The target is toxin YoeB from Candidatus Collierbacteria.

Target sequence: MFTILPIDPEVIDQAKKHNLSKKFQKCCDLIVTNIVHPSLNVELMKPKQLEIYSFRIDRKYRALFLYQDNKQAIEIVAITVHYH

Starting minibinder: PDIIEEALFAMGELIEALAEKARALASGDDEELAESLRRRIEEVADAILDLIDGDDPEEISEVLRVLKKVAERKGLEGLFPEVKIRLKSHLD

Nothing here was measured in the lab; every structure and every effect is a computational prediction.

The first step, L8E, replaces a leucine in the binder's first helix that rests against the target's Leu50 and Ile52. Under L8E, predicted affinity for the target goes down. The variant cannot be placed reliably, probably because a carboxylate is costly to bury against two aliphatic side chains. The starting design remains the current lead.

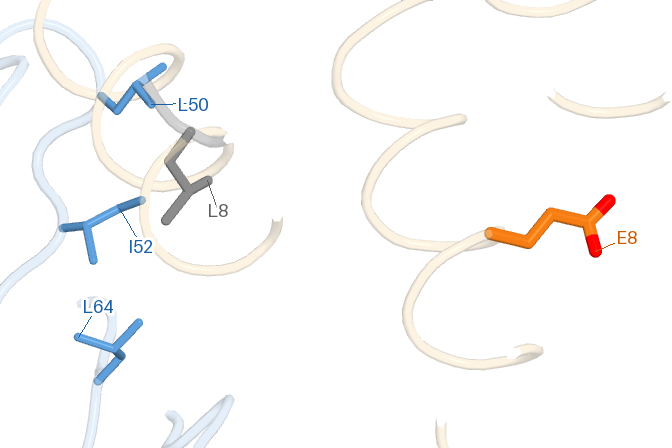
L8E laid onto the earlier pose near target Leu50, Ile52 and Leu64, with the old side chain gray, the new one orange and target residues blue. Each close-up shows one of several predicted models, with close polar atoms joined by dashes; the text follows the consensus of the predictions, so the two can differ.

In helix 3, R73H changes an arginine that lies against target Leu66 and Gln68 and hydrogen-bonds to the latter. The prediction is a better binder. His73 keeps only the Leu66 contact, while binder Glu5 gains a hydrogen bond to target Thr80 and binder Met11 leaves target Leu50. A compact ring may sit more comfortably here than a long, charged chain. R73H is carried forward.

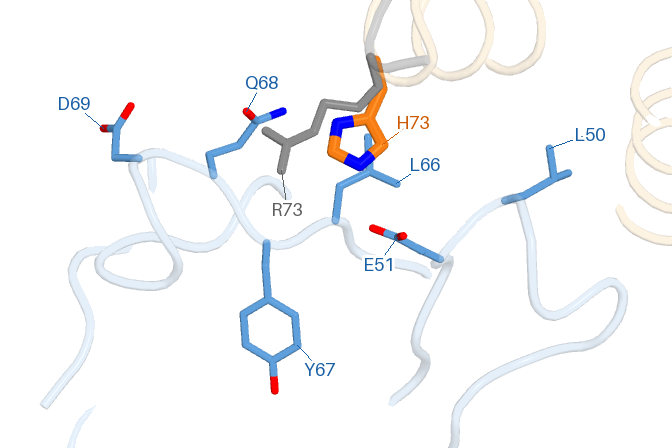
R73H with target Leu66, Tyr67 and Gln68.

G12N/E58S alters binder Gly12, whose backbone hydrogen-bonds to target Gln49, and binder Glu58, which grazes target Lys17. For this variant, predicted binding deteriorates, and no dependable pose emerges. Asparagine could crowd the close backbone approach, or serine could forfeit a charge attraction, but this step cannot separate the two.

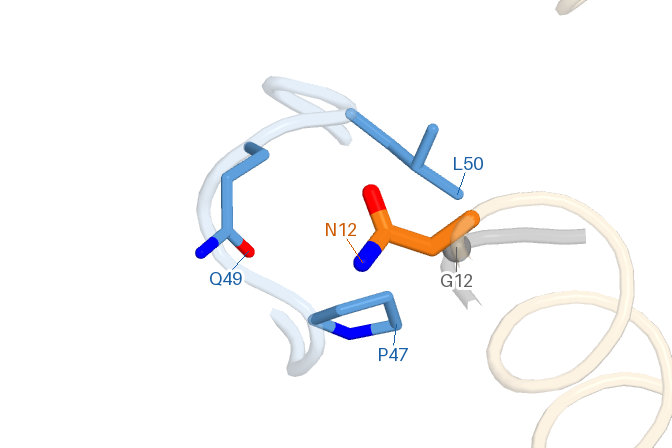
G12N near target Pro47, Gln49 and Leu50.

H90V changes a histidine in helix 4 that has no stable contact with the target. Under H90V, computed affinity drops sharply, and the pose becomes uncertain. The contacts do not explain this, though valine's poor helix propensity might unsettle the binder itself.

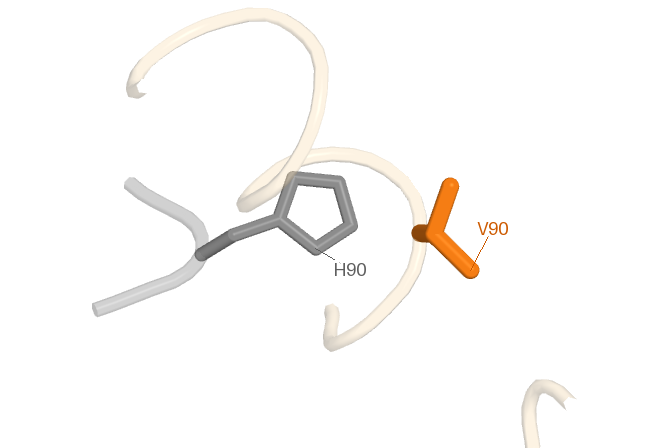
H90V laid onto the earlier pose, with no target residue close enough to draw.

Binder Lys74 forms a salt bridge with target Glu51, leans on Leu50 and hydrogen-bonds to the Gln49 backbone. With K74H, the prediction is essentially no change in binding. His74 lies against target Leu50 and Glu51 and bonds to the Leu50 backbone instead. Binder Asp2 gains a hydrogen bond to target Thr80, and binder Val70 loses target Leu50. The salt bridge seems replaceable by other contacts along this loop, but the current lead keeps its lysine.

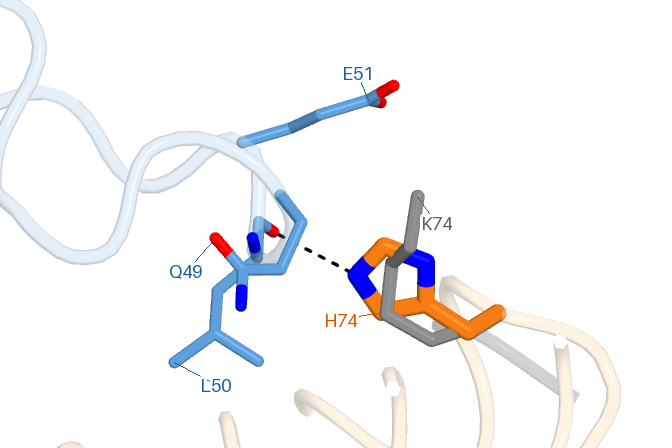
K74H beside target Gln49, Leu50 and Glu51.

E16A removes the hydrogen bond from binder Glu16 to target Gln49. For this variant, modelled binding persists about unchanged. Alanine only brushes Gln49, so the bond appears to be worth little, as is common where water competes for both partners. The substitution is not kept.

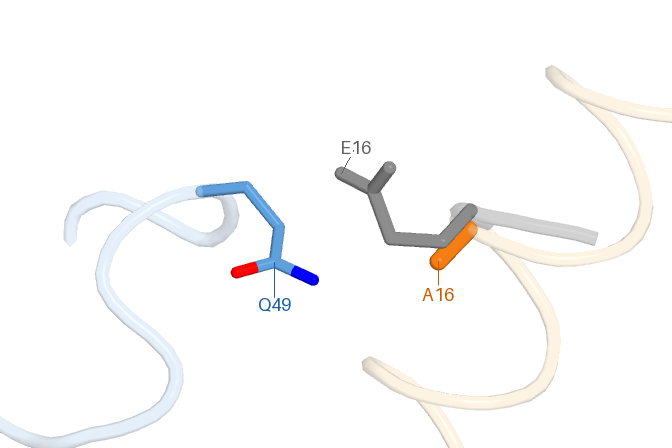
E16A next to target Gln49.

K69F replaces a helix 3 lysine that forms salt bridges with target Asp8 and Glu75 while lying across Val77. Under K69F, predicted affinity falls steeply, and the binder finds no convincing placement. A bulky, uncharged ring would presumably leave both carboxylates without their partner.

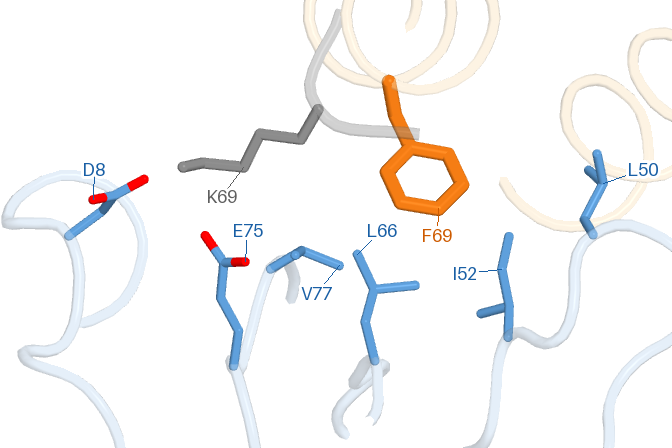
K69F laid onto the earlier pose near target Asp8, Glu75 and Val77.

H73M revisits the binder histidine that rests on target Leu66. The prediction is a much worse binder, with no reliable pose. Methionine could in principle cover a leucine, so hydrophobicity alone seems insufficient. Both arginine and histidine offer a flat, nitrogen-bearing group capable of hydrogen bonding, which may be what this site needs.

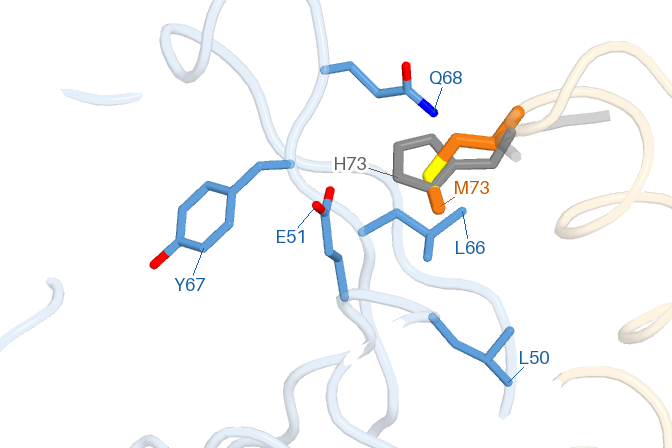
H73M with target Leu66, Tyr67 and Gln68.

K69M again changes the lysine that reaches target Asp8, Glu75 and Val77. For this variant, predicted binding deteriorates severely, and the pose is again unresolved. Methionine roughly preserves lysine's shape without its charge, so together with K69F this points to the positive charge as the essential feature.

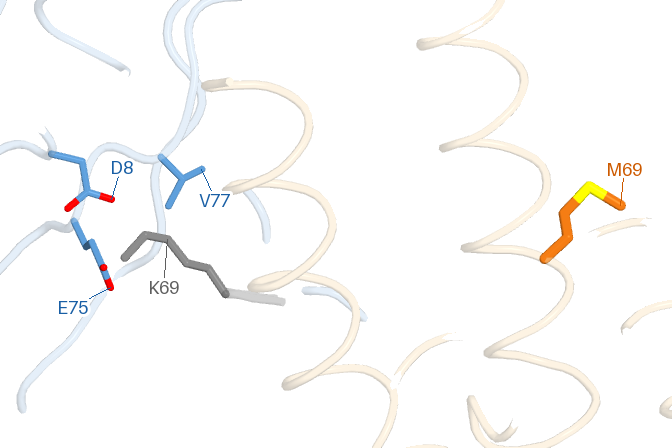
K69M laid onto the earlier pose near target Asp8, Glu75 and Val77.

E62T shortens a helix 3 side chain that both touches and hydrogen-bonds to target Gln14. Under E62T, computed affinity goes up. Thr62 keeps the hydrogen bond, although binder Asp2 and Glu5 let go of target Thr80, and binder Leu8 of target Ile52. Threonine may make the same bond with less flexibility to lose and less charge to desolvate. E62T joins the current lead.

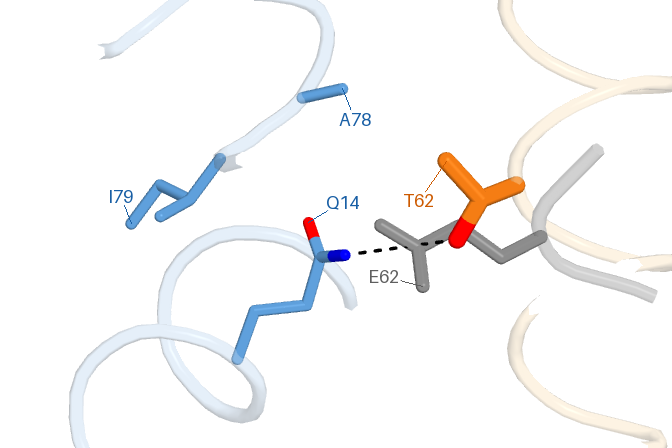
E62T with target Gln14, Ala78 and Ile79.

K21L changes a helix 1 lysine that makes no lasting contact with the target. The prediction is a better binder. Leu21 makes none either, so the contacts offer no explanation; an effect on the binder's own helical packing is one possibility. K21L is carried forward.

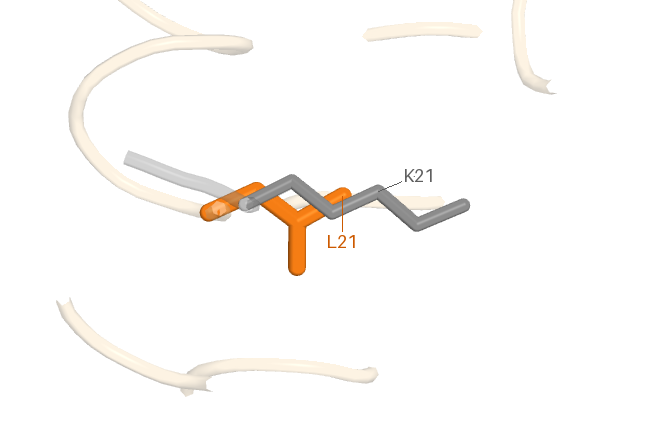
K21L, with no target residue close enough to draw.

D29S falls in a binder loop, also away from the target. For this variant, predicted binding stays much the same. Ser29 remains out of contact, and binder Glu16 loses its hydrogen bond to target Gln49, another hint that this bond is dispensable. The current lead is unchanged.

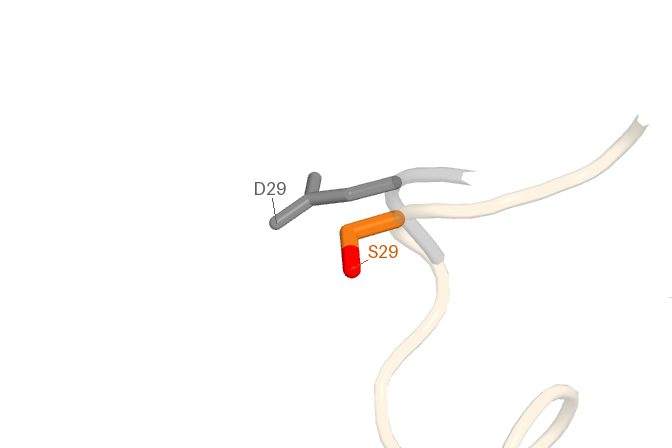
D29S, with no target residue within drawing range.

E16I returns to that glutamate, which in the current lead both touches and bonds to target Gln49. Under E16I, modelled affinity goes down. Ile16 has no consistent contact with the target. Since alanine was tolerated, albeit in an earlier design, the likelier cause is a β-branched hydrophobic side chain at a polar edge, rather than the missing bond.

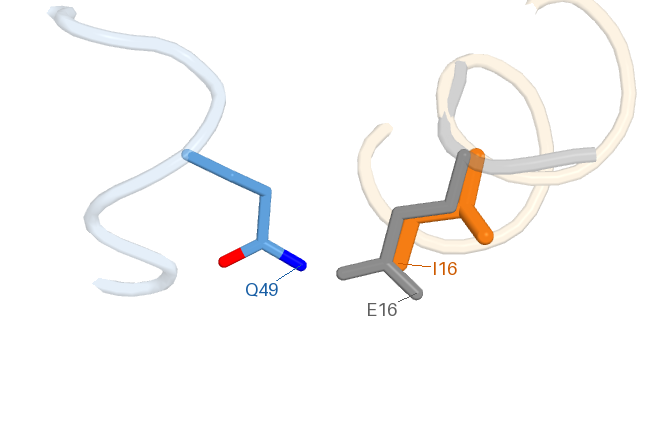
E16I next to target Gln49.

R65Y replaces a binder arginine that forms a salt bridge with target Glu10 and hydrogen-bonds to Gln14 and the Val77 backbone. The prediction is a far worse binder. Tyr65 settles against target Asp8 and Val77 with none of those polar interactions. Nearby, binder Thr62 switches from target Gln14 to Glu10, and binder Glu58 loses its packing against target Lys17. Helix 1 gains contacts with target Ile52 and Gln49, but these apparently cannot make up for losing a cation on an acidic patch.

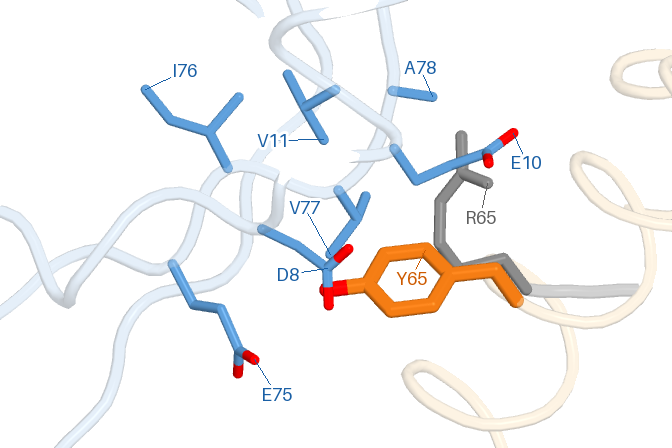
R65Y among target Asp8, Glu10 and Val77.

I4M/V63I changes binder Ile4, which skims target Leu64 and Thr80, and binder Val63, which has no regular target contact. For this variant, predicted binding improves. Met4 only skims Thr80 and Ile63 stays out of contact, but binder Arg65 gains packing and a salt bridge with target Asp8 while releasing Gln14. A subtle repositioning of helix 3 may be responsible, though neither substitution can be credited alone. Both enter the current lead.

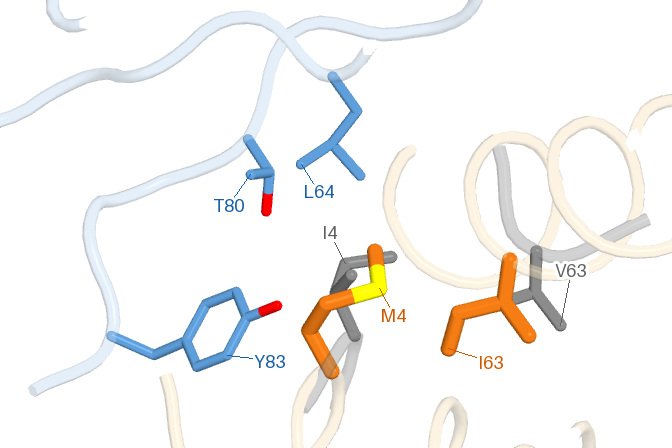
I4M/V63I with target Leu64, Thr80 and Tyr83.

P1F/E58Q changes the binder's N-terminal proline, which is clear of the target, and Glu58. That glutamate now hydrogen-bonds to target Gln14 and His18, lies against Lys17 and His18, and forms a salt bridge with Lys17. Under P1F/E58Q, computed affinity drops a long way. Phe1 makes no stable contact, and Gln58 only grazes Gln14 and Lys17. Binder Thr62 also loses its bond to target Gln14, and binder Arg65 its salt bridge to target Asp8. Neutralizing position 58 is a plausible cause, but P1F may contribute.

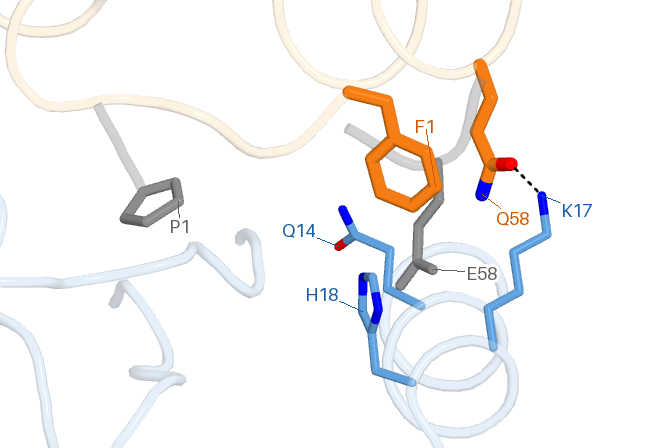
P1F/E58Q, with the old binder laid onto the new pose, near target Gln14, Lys17 and His18.

E58S, on its own this time, changes the same glutamate facing target Gln14, Lys17 and His18. The prediction is a worse binder. Ser58 manages only a hydrogen bond to Lys17, while binder Asp56 takes up a salt bridge with that lysine and binder Met4 settles on target Thr80. The compensation seems incomplete, and all three variants lacking Glu58 are consistent with a preference for its charge and reach.

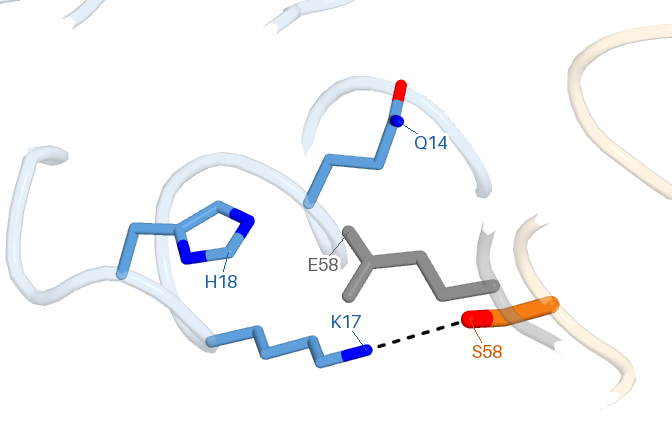
E58S facing target Gln14, Lys17 and His18.

L8M changes the binder leucine that rests on target Leu50. For this variant, predicted binding is about unchanged. Met8 contacts target Tyr83 instead, and binder Met11 takes over on Leu50. Set beside L8E, this suggests that the position needs nonpolar character more than an exact shape. Leu8 stays.

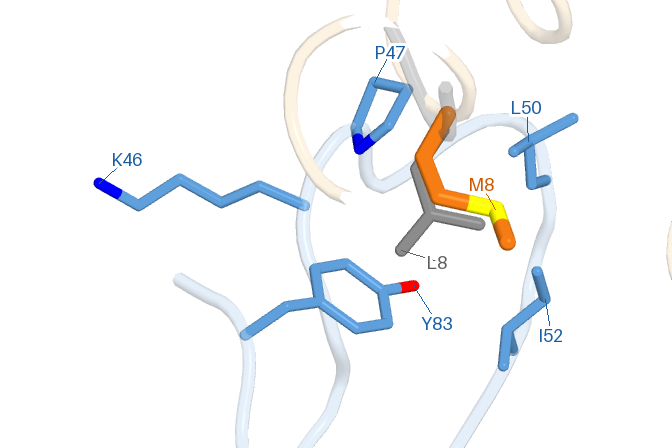
L8M near target Leu50, Ile52 and Tyr83.

The best design overall carries I4M/K21L/E62T/V63I/R73H. It is predicted to bind far better than the starting design, with a confidently modelled interface.

Final sequence: PDIMEEALFAMGELIEALAELARALASGDDEELAESLRRRIEEVADAILDLIDGDDPEEISTILRVLKKVAEHKGLEGLFPEVKIRLKSHLD

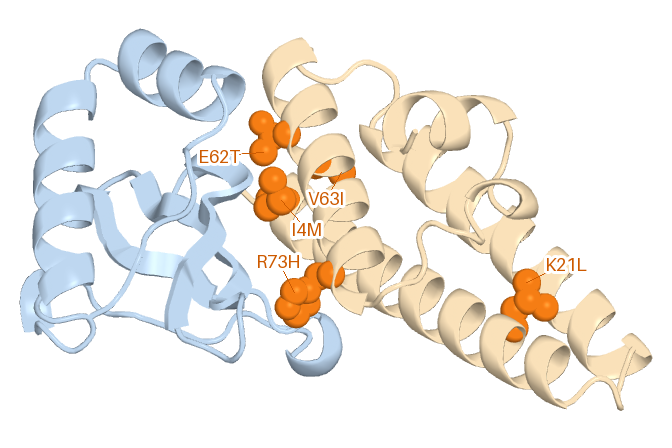
The final complex, with the target pale blue, the binder pale orange and side chains that differ from the start as orange spheres.

For this target, the predictions favor a binder whose third helix matches the local charges. Binder Lys69 pairs with target Asp8 and Glu75, and binder Arg65 with target Asp8 and the Val77 backbone; uncharged replacements at either position are predicted to be very costly. Position 58 prefers a glutamate reaching target Gln14, Lys17 and His18, and position 62 a short hydrogen-bonding residue for Gln14. At position 73, histidine does best of those tried, covering target Leu66 and, in the final model, bonding to the Tyr67 backbone, whereas methionine is best avoided.

The predictions also favor nonpolar cover for the target's Lys46 to Ile52 stretch: binder Leu8 and Ile15 on Leu50, Phe9 on Lys46 and Pro47, and Val70 on Ile52. Of these only position 8 was varied, and it accepts methionine but not glutamate. Binder position 74 takes lysine or histidine, and position 16 glutamate or alanine but not isoleucine. Away from the interface, the predictions favor leucine at binder position 21 and disfavor valine at 90, so even residues that make no steady contact with the target deserve care.